# Editing a nanobody against a YCII-related protein

The starting design is a nanobody (VHH) modelled against a YCII-related domain-containing protein from Actinomycetota, which it meets mainly through its CDR3 loop. Every structure and every verdict on binding here comes from prediction, not measurement.

Target sequence: MRYFFAVIANQQGEVLADHDEMTKIDAFNEKIEDAGQRVMAAGIASPDKAFTFDNRKGRNQRFSGQAINSEMFMAGFWVIEANNDTVAHALAAEASFACNRLIEVRPFLHQVINS

Starting design: QVQLVESGGGLVQAGDSLRLSCAASGRTRGIVAMAWFRQAPGKEREFVAAIGWLTGETYYADSVRGRFTISKDNAKNTVNLRMNSLKSEDTAIYYCAAVRPFLQPDPLKESGYLYWGQGTQVTVSS

Backbone model:
Amino acid sequence: MRYFFAVIANQQGEVLADHDEMTKIDAFNEKIEDAGQRVMAAGIASPDKAFTFDNRKGRNQRFSGQAINSEMFMAGFWVIEANNDTVAHALAAEASFACNRLIEVRPFLHQVINS
Amino acid sequence: QVQLVESGGGLVQAGDSLRLSCAASGRTRGIVAMAWFRQAPGKEREFVAAIGWLTGETYYADSVRGRFTISKDNAKNTVNLRMNSLKSEDTAIYYCAAVRPFLQPDPLKESGYLYWGQGTQVTVSS
């Protein structure tokens, strides 16, 4: 099963990972790579590089900045392959410890039609 | 576990040009930045130049801007430093550095890099 791990940072805190965080993230990534659990991961730019487009119902509006009005923002993500929630949540705890940030875990939608 | 090997150092005269190369091997998938640092005798190691691996964005110390050029070859997992108009002040051991973590490292600081080469000596005589 696939899970999305959102790496959540705050705008008051350090946007850049420090050396200790990078070391722990690197070790965690090596572990999950070797276990076949890392589908994909990437860091993404901070909100000062963001643009939001709102064309719902043809509004044709755009502004710089993040869409969610919050001090917190997504700084990166993992896409994880895990057998069940128990395994995924354990990995999320490890990821949170490694990057010293909140990890929001959401499973991928794995079926459109349920009986 | 990334291994870095520098090459291209040597003895040159002021005003000369030199090209350093750094080859990365091992777990090179996911490298996000590579850089050159240098350490002159009796000084702390200092930033020279860096390049973002996916973006190609380059960064230079003020002391080398306009004289040095960093470039990359993704196919060979190498980064190069072309050094023009060398001065005696450029004499140092030049170290290649790299980092794999996907969160943003500070590309200008030693602490932004996890893997280091053994260095190559550049000596500029007057």

Residues are numbered sequentially along each chain, not by an antibody scheme. In CDR3, binder Phe102 and Leu103 rest on a largely nonpolar surface that includes target Val7 and Ile25, while the backbones of Phe102 and Gln104 pair with those of target Gly43 and Ala17. Binder Pro101, Pro105 and Leu114 gather around target Met22.

Along an acidic helix of the target, binder Arg100 forms salt bridges with Asp26, Glu30 and Glu33, and Arg27 of CDR1 with Glu33 and Asp34. Binder Tyr115 hydrogen-bonds to target Asp26, and the backbone of framework Gln1 to target Glu30.

## 1. Gly30→Ser + Pro105→Val

Binder Gly30, in CDR1, has no stable contact with the target, and Pro105 lies against target Met22. On balance, the double mutant looks like an improvement in the prediction, and it becomes the best design so far.

Ser30 grazes target Glu33 and Arg38, Val105 keeps the Met22 contact, and binder Arg100 now also leans on target Glu30. Removing the proline ring may let the loop settle while keeping a nonpolar group beside methionine, but neither edit can be credited alone.

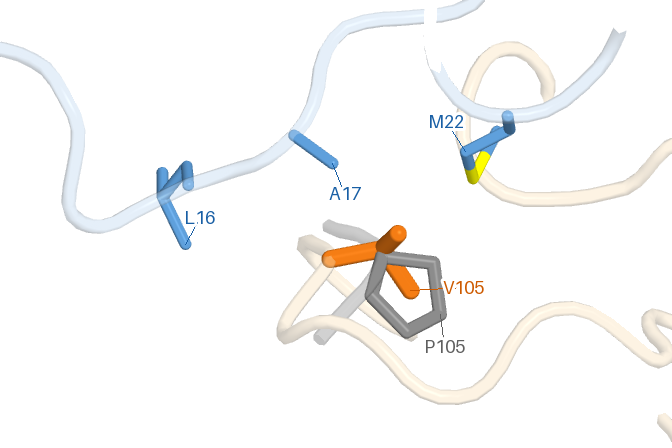
Pro105→Val near target Leu16, Ala17 and Met22, with the old side chain in gray, the new one in orange and target residues in blue. Only one of the repeated predictions is pictured each time, with dashes for its possible hydrogen bonds; some don't hold up in repeat predictions, and the text doesn't count them.

## 2. Gly112→Ala

Binder Gly112, in CDR3, only brushes target Met22. Gly112→Ala probably leaves predicted binding about as tight as in the best design so far, and it is not kept.

Ala112 makes no consistent contact, although the backbone of binder Ser111 gains a hydrogen bond to target His19. The added methyl group seems to be tolerated without being useful.

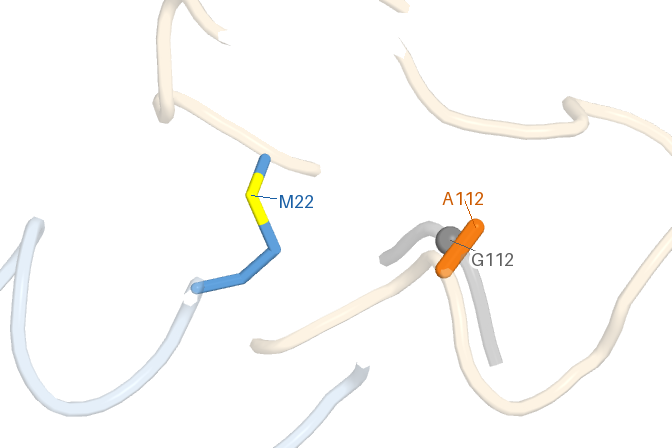
Gly112→Ala beside target Met22.

## 3. Leu103→Ile + Val105→Pro

Binder Leu103 sits among target Ala17, Ile25, Ala75 and Arg101, and Val105 touches target Met22. With these two edits, the complex is predicted to weaken, so both are dropped.

Ile103 loses Ala75, Pro105 still meets Met22, and binder Arg100 gives up its packing against target Glu30. Isoleucine branches closer to the backbone than leucine and may fill the site less well, though the restored proline could also be responsible.

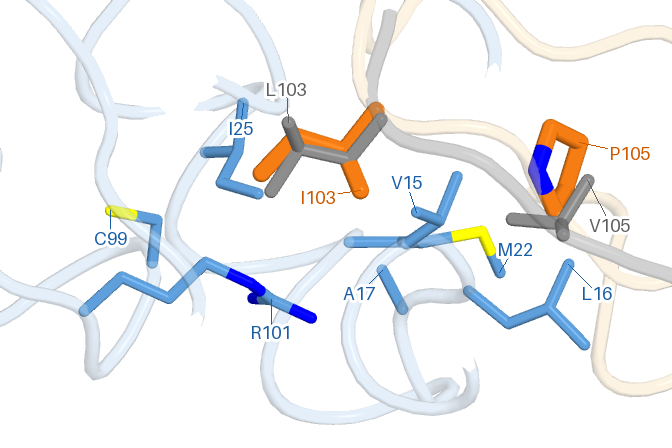
Leu103→Ile + Val105→Pro among target residues including Ala17, Met22, Ile25 and Arg101.

## 4. Ser111→Arg

Binder Ser111 makes glancing contact with target His19 and Met22. The Ser111→Arg mutant looks like a step backward in the model, and serine stays.

Arg111 touches the same residues just as lightly and finds no salt bridge, despite the target's acidic helix. The contacts do not explain the decline.

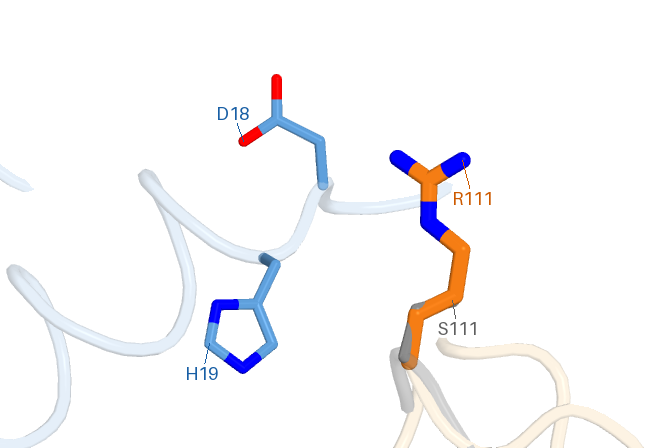
Ser111→Arg near target Asp18 and His19.

## 5. Ser111→Trp + Tyr115→Arg

Binder Ser111 skims target His19 and Met22, while Tyr115 lies against target Asp26 and hydrogen-bonds to it. Together, the edits are expected to leave the binder holding the target far less tightly, and neither is kept.

The variant cannot be placed reliably, so its contacts are unknown. Arginine could in principle pair with aspartate, but it may not replace the packing and geometry of tyrosine. The bulk of tryptophan is another possible cause.

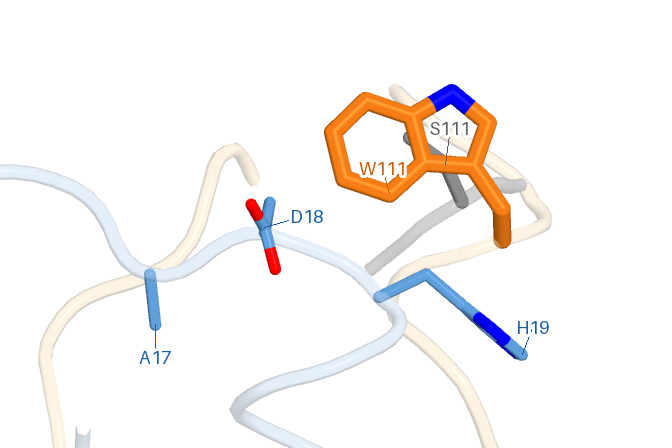
Ser111→Trp near target Ala17, Asp18 and His19.

## 6. Gly112→Asn + Leu114→Ile

Binder Gly112 just reaches target Met22, whereas Leu114 spans target His19, Met22 and Asp26. Owing to this pair of edits, the modelled complex weakens, and the best design so far stands.

Asn112 now rests on Met22, and the backbone of binder Ser111 bonds to His19, but Ile114 retains only Met22. Leucine's shape may be better suited to bridging successive turns of the helix, although its effect is not separated from that of the asparagine.

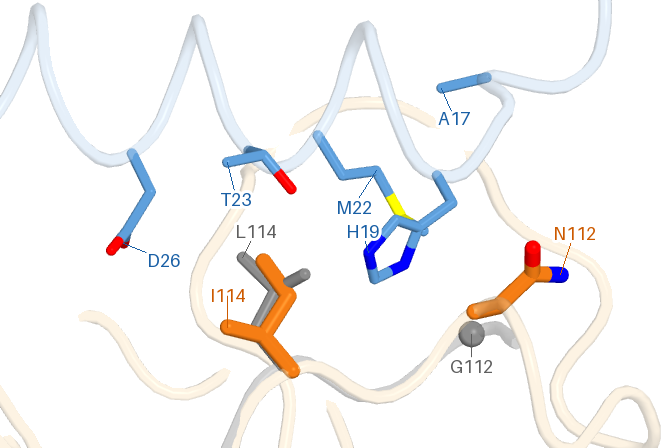
Gly112→Asn + Leu114→Ile with target Ala17, His19, Met22, Thr23 and Asp26.

## 7. Pro101→Arg + Gly112→Val

Binder Pro101 lies on target Met22 and Ile25, and Gly112 is at the edge of Met22. Overall, this mutant looks like a setback for predicted binding and is set aside.

No dependable bound arrangement emerges. A long, charged side chain may suit the nonpolar patch poorly, or valine may strain a backbone shape that glycine adopts easily.

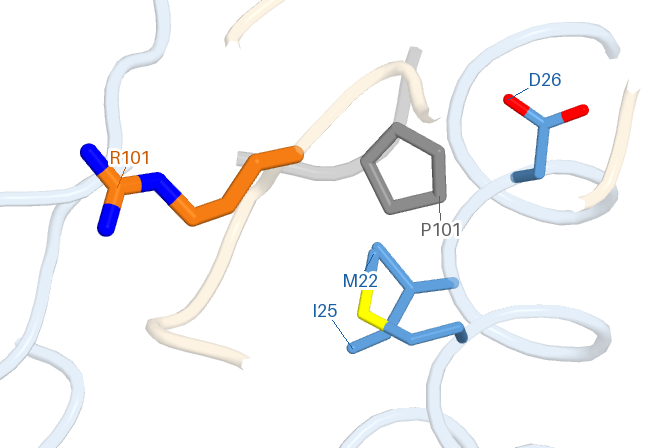
Pro101→Arg near target Met22, Ile25 and Asp26.

## 8. Arg27→Gly + Val105→Pro

Binder Arg27 leans on target Glu30 and forms salt bridges with Glu33 and Asp34, while binder Val105 contacts target Met22. By prediction, these edits leave the nanobody bound far less tightly, and both are discarded.

The binder's position becomes uncertain. Glycine cannot form the arginine's salt bridges, so CDR1 plausibly loses its anchor on the acidic helix. The return of proline may add to the cost.

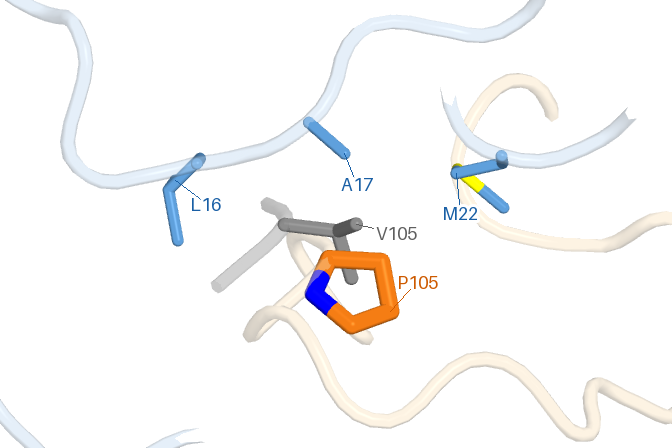
Val105→Pro near target Leu16, Ala17 and Met22.

## 9. Leu103→Ser + Gly112→Phe

Binder Leu103 contacts target Ala17, Ile25, Ala75 and Arg101, and Gly112 lightly touches target Met22. With both edits in place, the computed complex weakens, so neither is carried forward.

The model is too uncertain to assign new contacts. Serine would leave much of leucine's site unfilled, and phenylalanine could crowd the loop, but the trial does not distinguish these explanations.

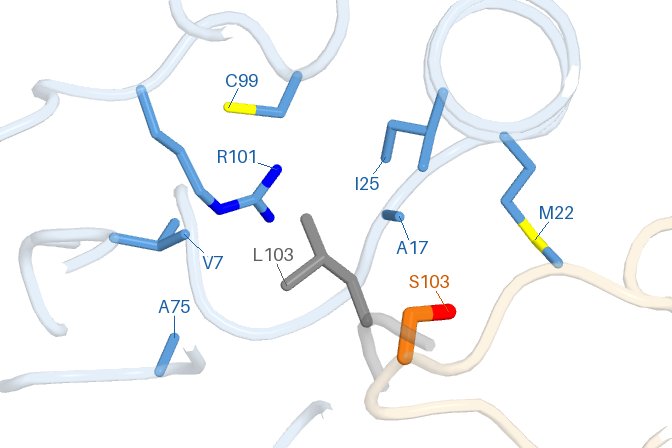
Leu103→Ser among target residues including Val7, Ala17, Ile25, Ala75 and Arg101.

## 10. Tyr113→Asn

Binder Tyr113 has only marginal contact with target His19 and Met22. The Tyr113→Asn mutant looks like a large step backward in the prediction, and tyrosine is retained.

The variant has no reliable placement, and the faint original contacts cannot account for so large a loss. One inference is that the tyrosine supports the shape of CDR3 from within the nanobody, positioning other residues to meet the target.

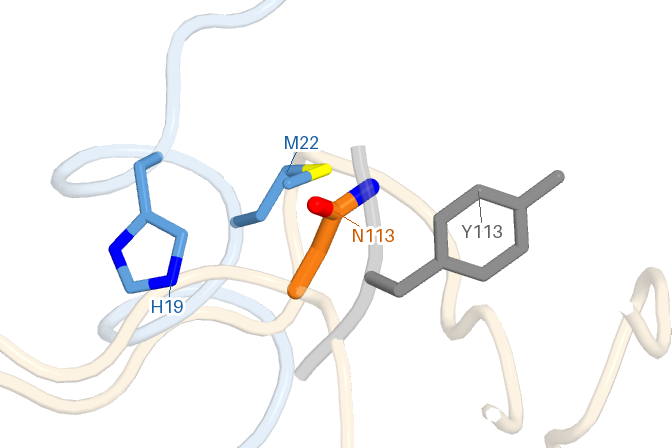
Tyr113→Asn laid onto the earlier design's pose, beside target His19 and Met22.

## 11. Phe102→Ser

Binder Phe102 nestles against target Val7, Ala41, Ala42, Gly43, Gly76 and Trp78. Phe102→Ser is predicted to leave the binder gripping the target more tightly, and the variant becomes the best design so far.

Ser102 gives up the ring's packing and makes a backbone-to-backbone hydrogen bond with Gly43. Binder Leu103 trades target Ala17 for Val7, and binder Gln104 gains a hydrogen bond to the backbone of target Ser46. The smaller side chain may let the loop seat better along the target's strand, which would explain how a residue with extensive contacts can still be worth replacing.

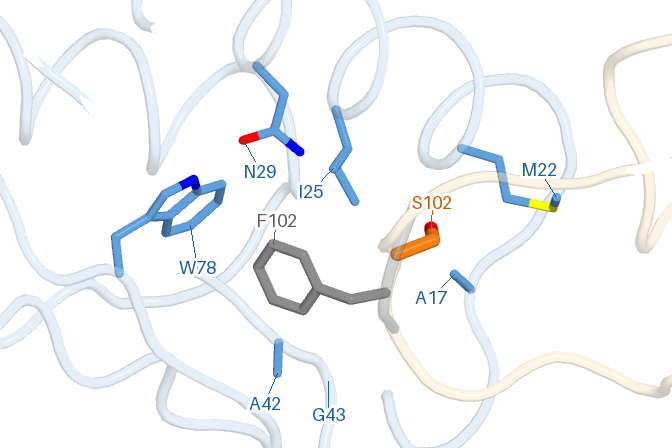
Phe102→Ser among target residues including Ile25, Ala42, Gly43 and Trp78.

## 12. Gln104→Asn + Tyr113→Phe

Binder Gln104 rests on target Leu16 and hydrogen-bonds to the backbones of Ala17 and Ser46, while binder Tyr113 grazes target His19 and Met22. Owing to the two edits, the predicted complex weakens sharply, and neither is kept.

The model offers no trustworthy view of the new contacts. Both edits are chemically conservative, removing a methylene at 104 and a hydroxyl at 113, so the loop may depend on precisely placed polar groups at one or both positions.

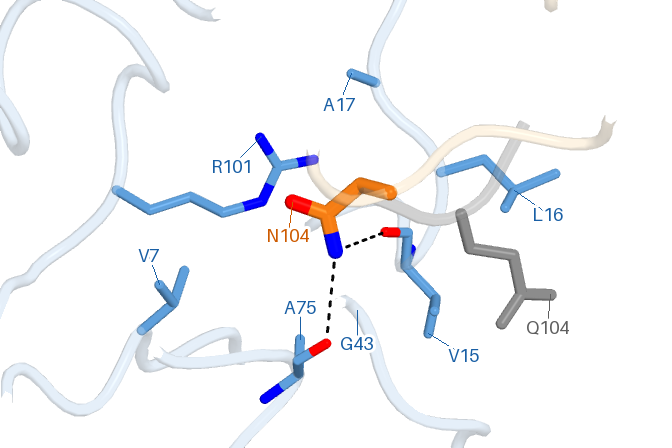
Gln104→Asn among target residues including Val15, Leu16, Ala17 and Gly43.

## 13. Gln104→Asn

Here binder Gln104, which contacts target Leu16, Ala17 and Ser46, is edited alone. The single mutant looks like a step backward in modelled binding, and glutamine stays.

Asn104 keeps Leu16 but loses the hydrogen bonds to Ala17 and Ser46. Binder Leu103 shifts from target Val7 back to Ala17, and the backbone of binder Pro101 gains a bond to target Asn29. Asparagine is probably too short to reach Ser46. The loss is smaller than in trial 12, suggesting that Tyr113→Phe carries a cost of its own there.

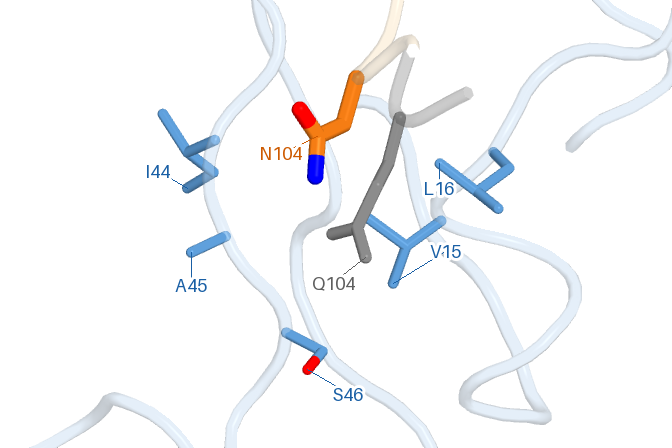
Gln104→Asn near target Val15, Leu16, Ile44, Ala45 and Ser46.

## 14. Tyr113→Leu + Leu114→Val

Binder Tyr113 brushes target His19 and Met22, and Leu114 covers target His19, Met22, Thr23 and Asp26. The edits probably leave binding far weaker, according to the prediction, and both are dropped.

No bound position is well defined. Valine may be too short to cover the helix as leucine does, and the result also fits a structural role for Tyr113.

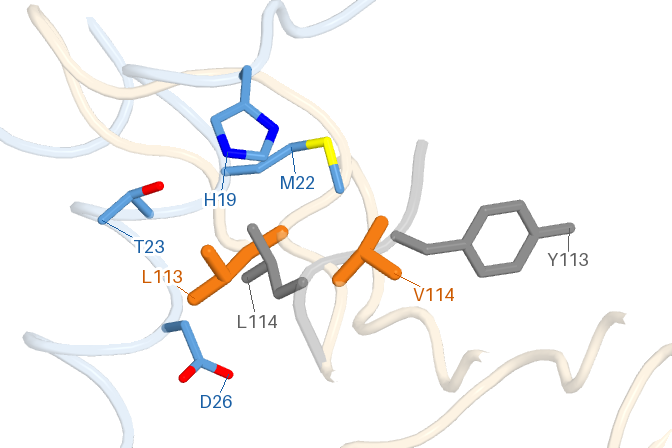
Tyr113→Leu + Leu114→Val laid onto the earlier design's pose, with target His19, Met22, Thr23 and Asp26.

## 15. Pro101→Thr + Pro107→Leu

In the best design so far, binder Pro101 only skims target Ile25, Asn29, Arg38 and Ala41, and Pro107 has no lasting contact. With these edits, the complex is predicted to strengthen greatly, and both are carried forward.

Thr101 hydrogen-bonds to Arg38, sits against Ala41 and bonds through its backbone to Asn29. Leu107 makes no steady contact, and binder Arg100 loses its salt bridge with target Glu33. Threonine offers a hydroxyl and a backbone NH that proline lacks, which plausibly suits this partly polar site. Leu107 could also contribute by changing the loop's shape, so the gain belongs to the pair.

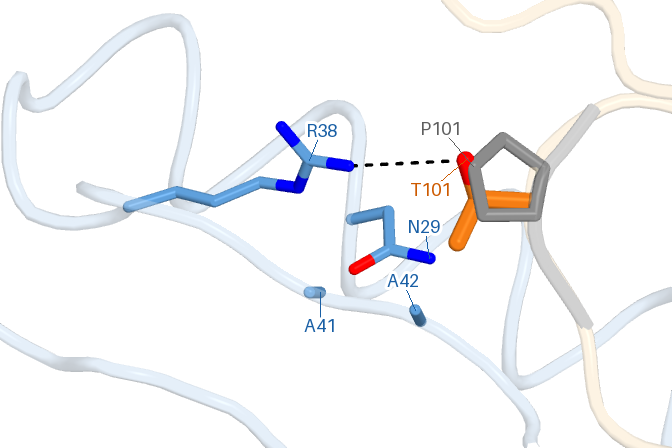
Pro101→Thr near target Asn29, Arg38, Ala41 and Ala42.

## 16. Gln104→Asn + Leu108→Val

Binder Gln104 still touches target Leu16 and bonds to Ala17 and Ser46, while binder Leu108 has no regular partner on the target. As modelled, the double mutant looks like a major step backward and is not kept.

Asn104 retains the Ala17 bond but exchanges Leu16 and Ser46 for packing against target Val15 and Gly43 and a bond to the Ile44 backbone. Target Glu33 loses binder Arg27 and gains Ser30 and Arg100. Binder Ser102 picks up target Trp78, while binder Thr101 loses target Asn29 and Ala41. The new contacts apparently fail to make up for those displaced.

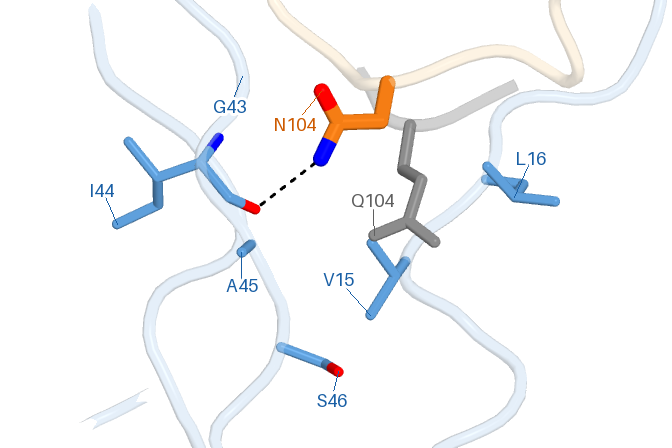
Gln104→Asn with target Val15, Leu16 and Gly43 through Ser46.

## 17. Gln104→Asn

Binder Gln104, with its contacts to target Leu16, Ala17 and Ser46, is now edited alone in the design carrying Thr101 and Leu107. Gln104→Asn is expected to leave the binder attached far less tightly, and it is discarded.

Asn104 keeps the Ala17 backbone bond, lies against target Gly43 and again bonds to Ile44 instead of Ser46. Binder Arg100 regains target Glu33, and binder Leu114 loses target Thr23. This edit is therefore sufficient for a large predicted loss without Leu108→Val. Every Asn104 variant with defined contacts lacks the Ser46 bond, which points to glutamine's extra reach.

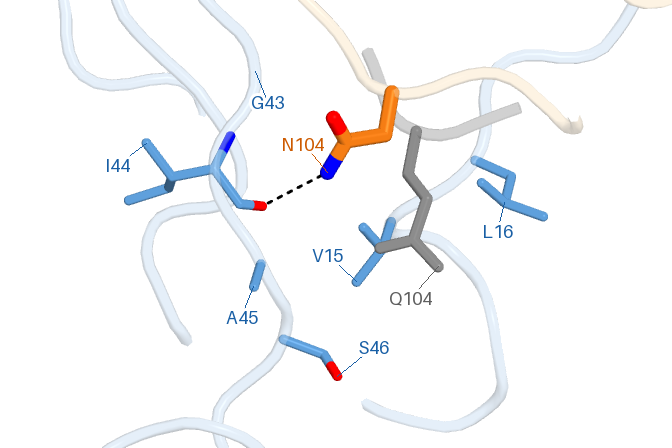
Gln104→Asn beside target Val15, Leu16, Gly43, Ile44, Ala45 and Ser46.

## The final design and what the target favors

The best design overall comes from trial 15 and carries Gly30→Ser + Pro101→Thr + Phe102→Ser + Pro105→Val + Pro107→Leu. It is predicted to be far better than the start, and its interface is modelled with confidence.

Final design: QVQLVESGGGLVQAGDSLRLSCAASGRTRSIVAMAWFRQAPGKEREFVAAIGWLTGETYYADSVRGRFTISKDNAKNTVNLRMNSLKSEDTAIYYCAAVRTSLQVDLLKESGYLYWGQGTQVTVSS

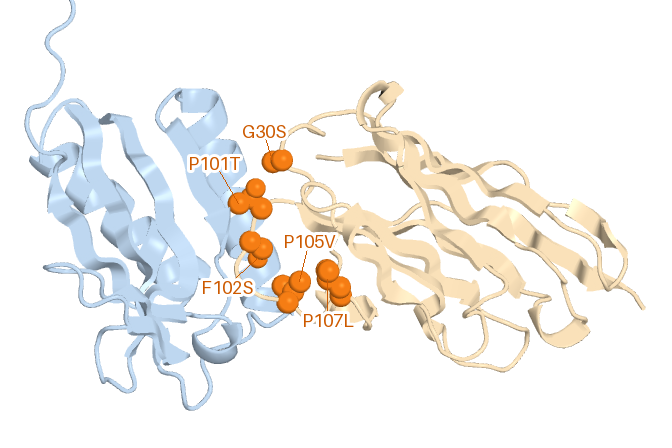
The whole final complex, with the target in pale blue, the binder in pale orange and the side chains that differ from the start as orange spheres.

The predictions favor a CDR3 that hydrogen-bonds closely to the target. That means threonine at binder position 101 for target Asn29 and Arg38, a small serine at 102 beside target Gly43, and glutamine at 104 to reach target Ser46. Nonpolar packing comes from binder Leu103 near target Val7 and Ile25, and from binder Val105 and Leu114 around target Met22. Binder Arg27 and Arg100 complement the acidic helix, with Tyr115 bonding to target Asp26. The preferences at 102 and 104 rest on single edits, whereas the others are inferred from paired edits or contacts.

The predictions most clearly disfavor shortening binder Gln104, replacing Tyr113 despite its slight contact, and placing arginine at 111. Paired edits also argue, less directly, against removing binder Arg27 or Tyr115, putting arginine at 101, and exchanging the leucines at 103 and 114 for smaller or β-branched residues.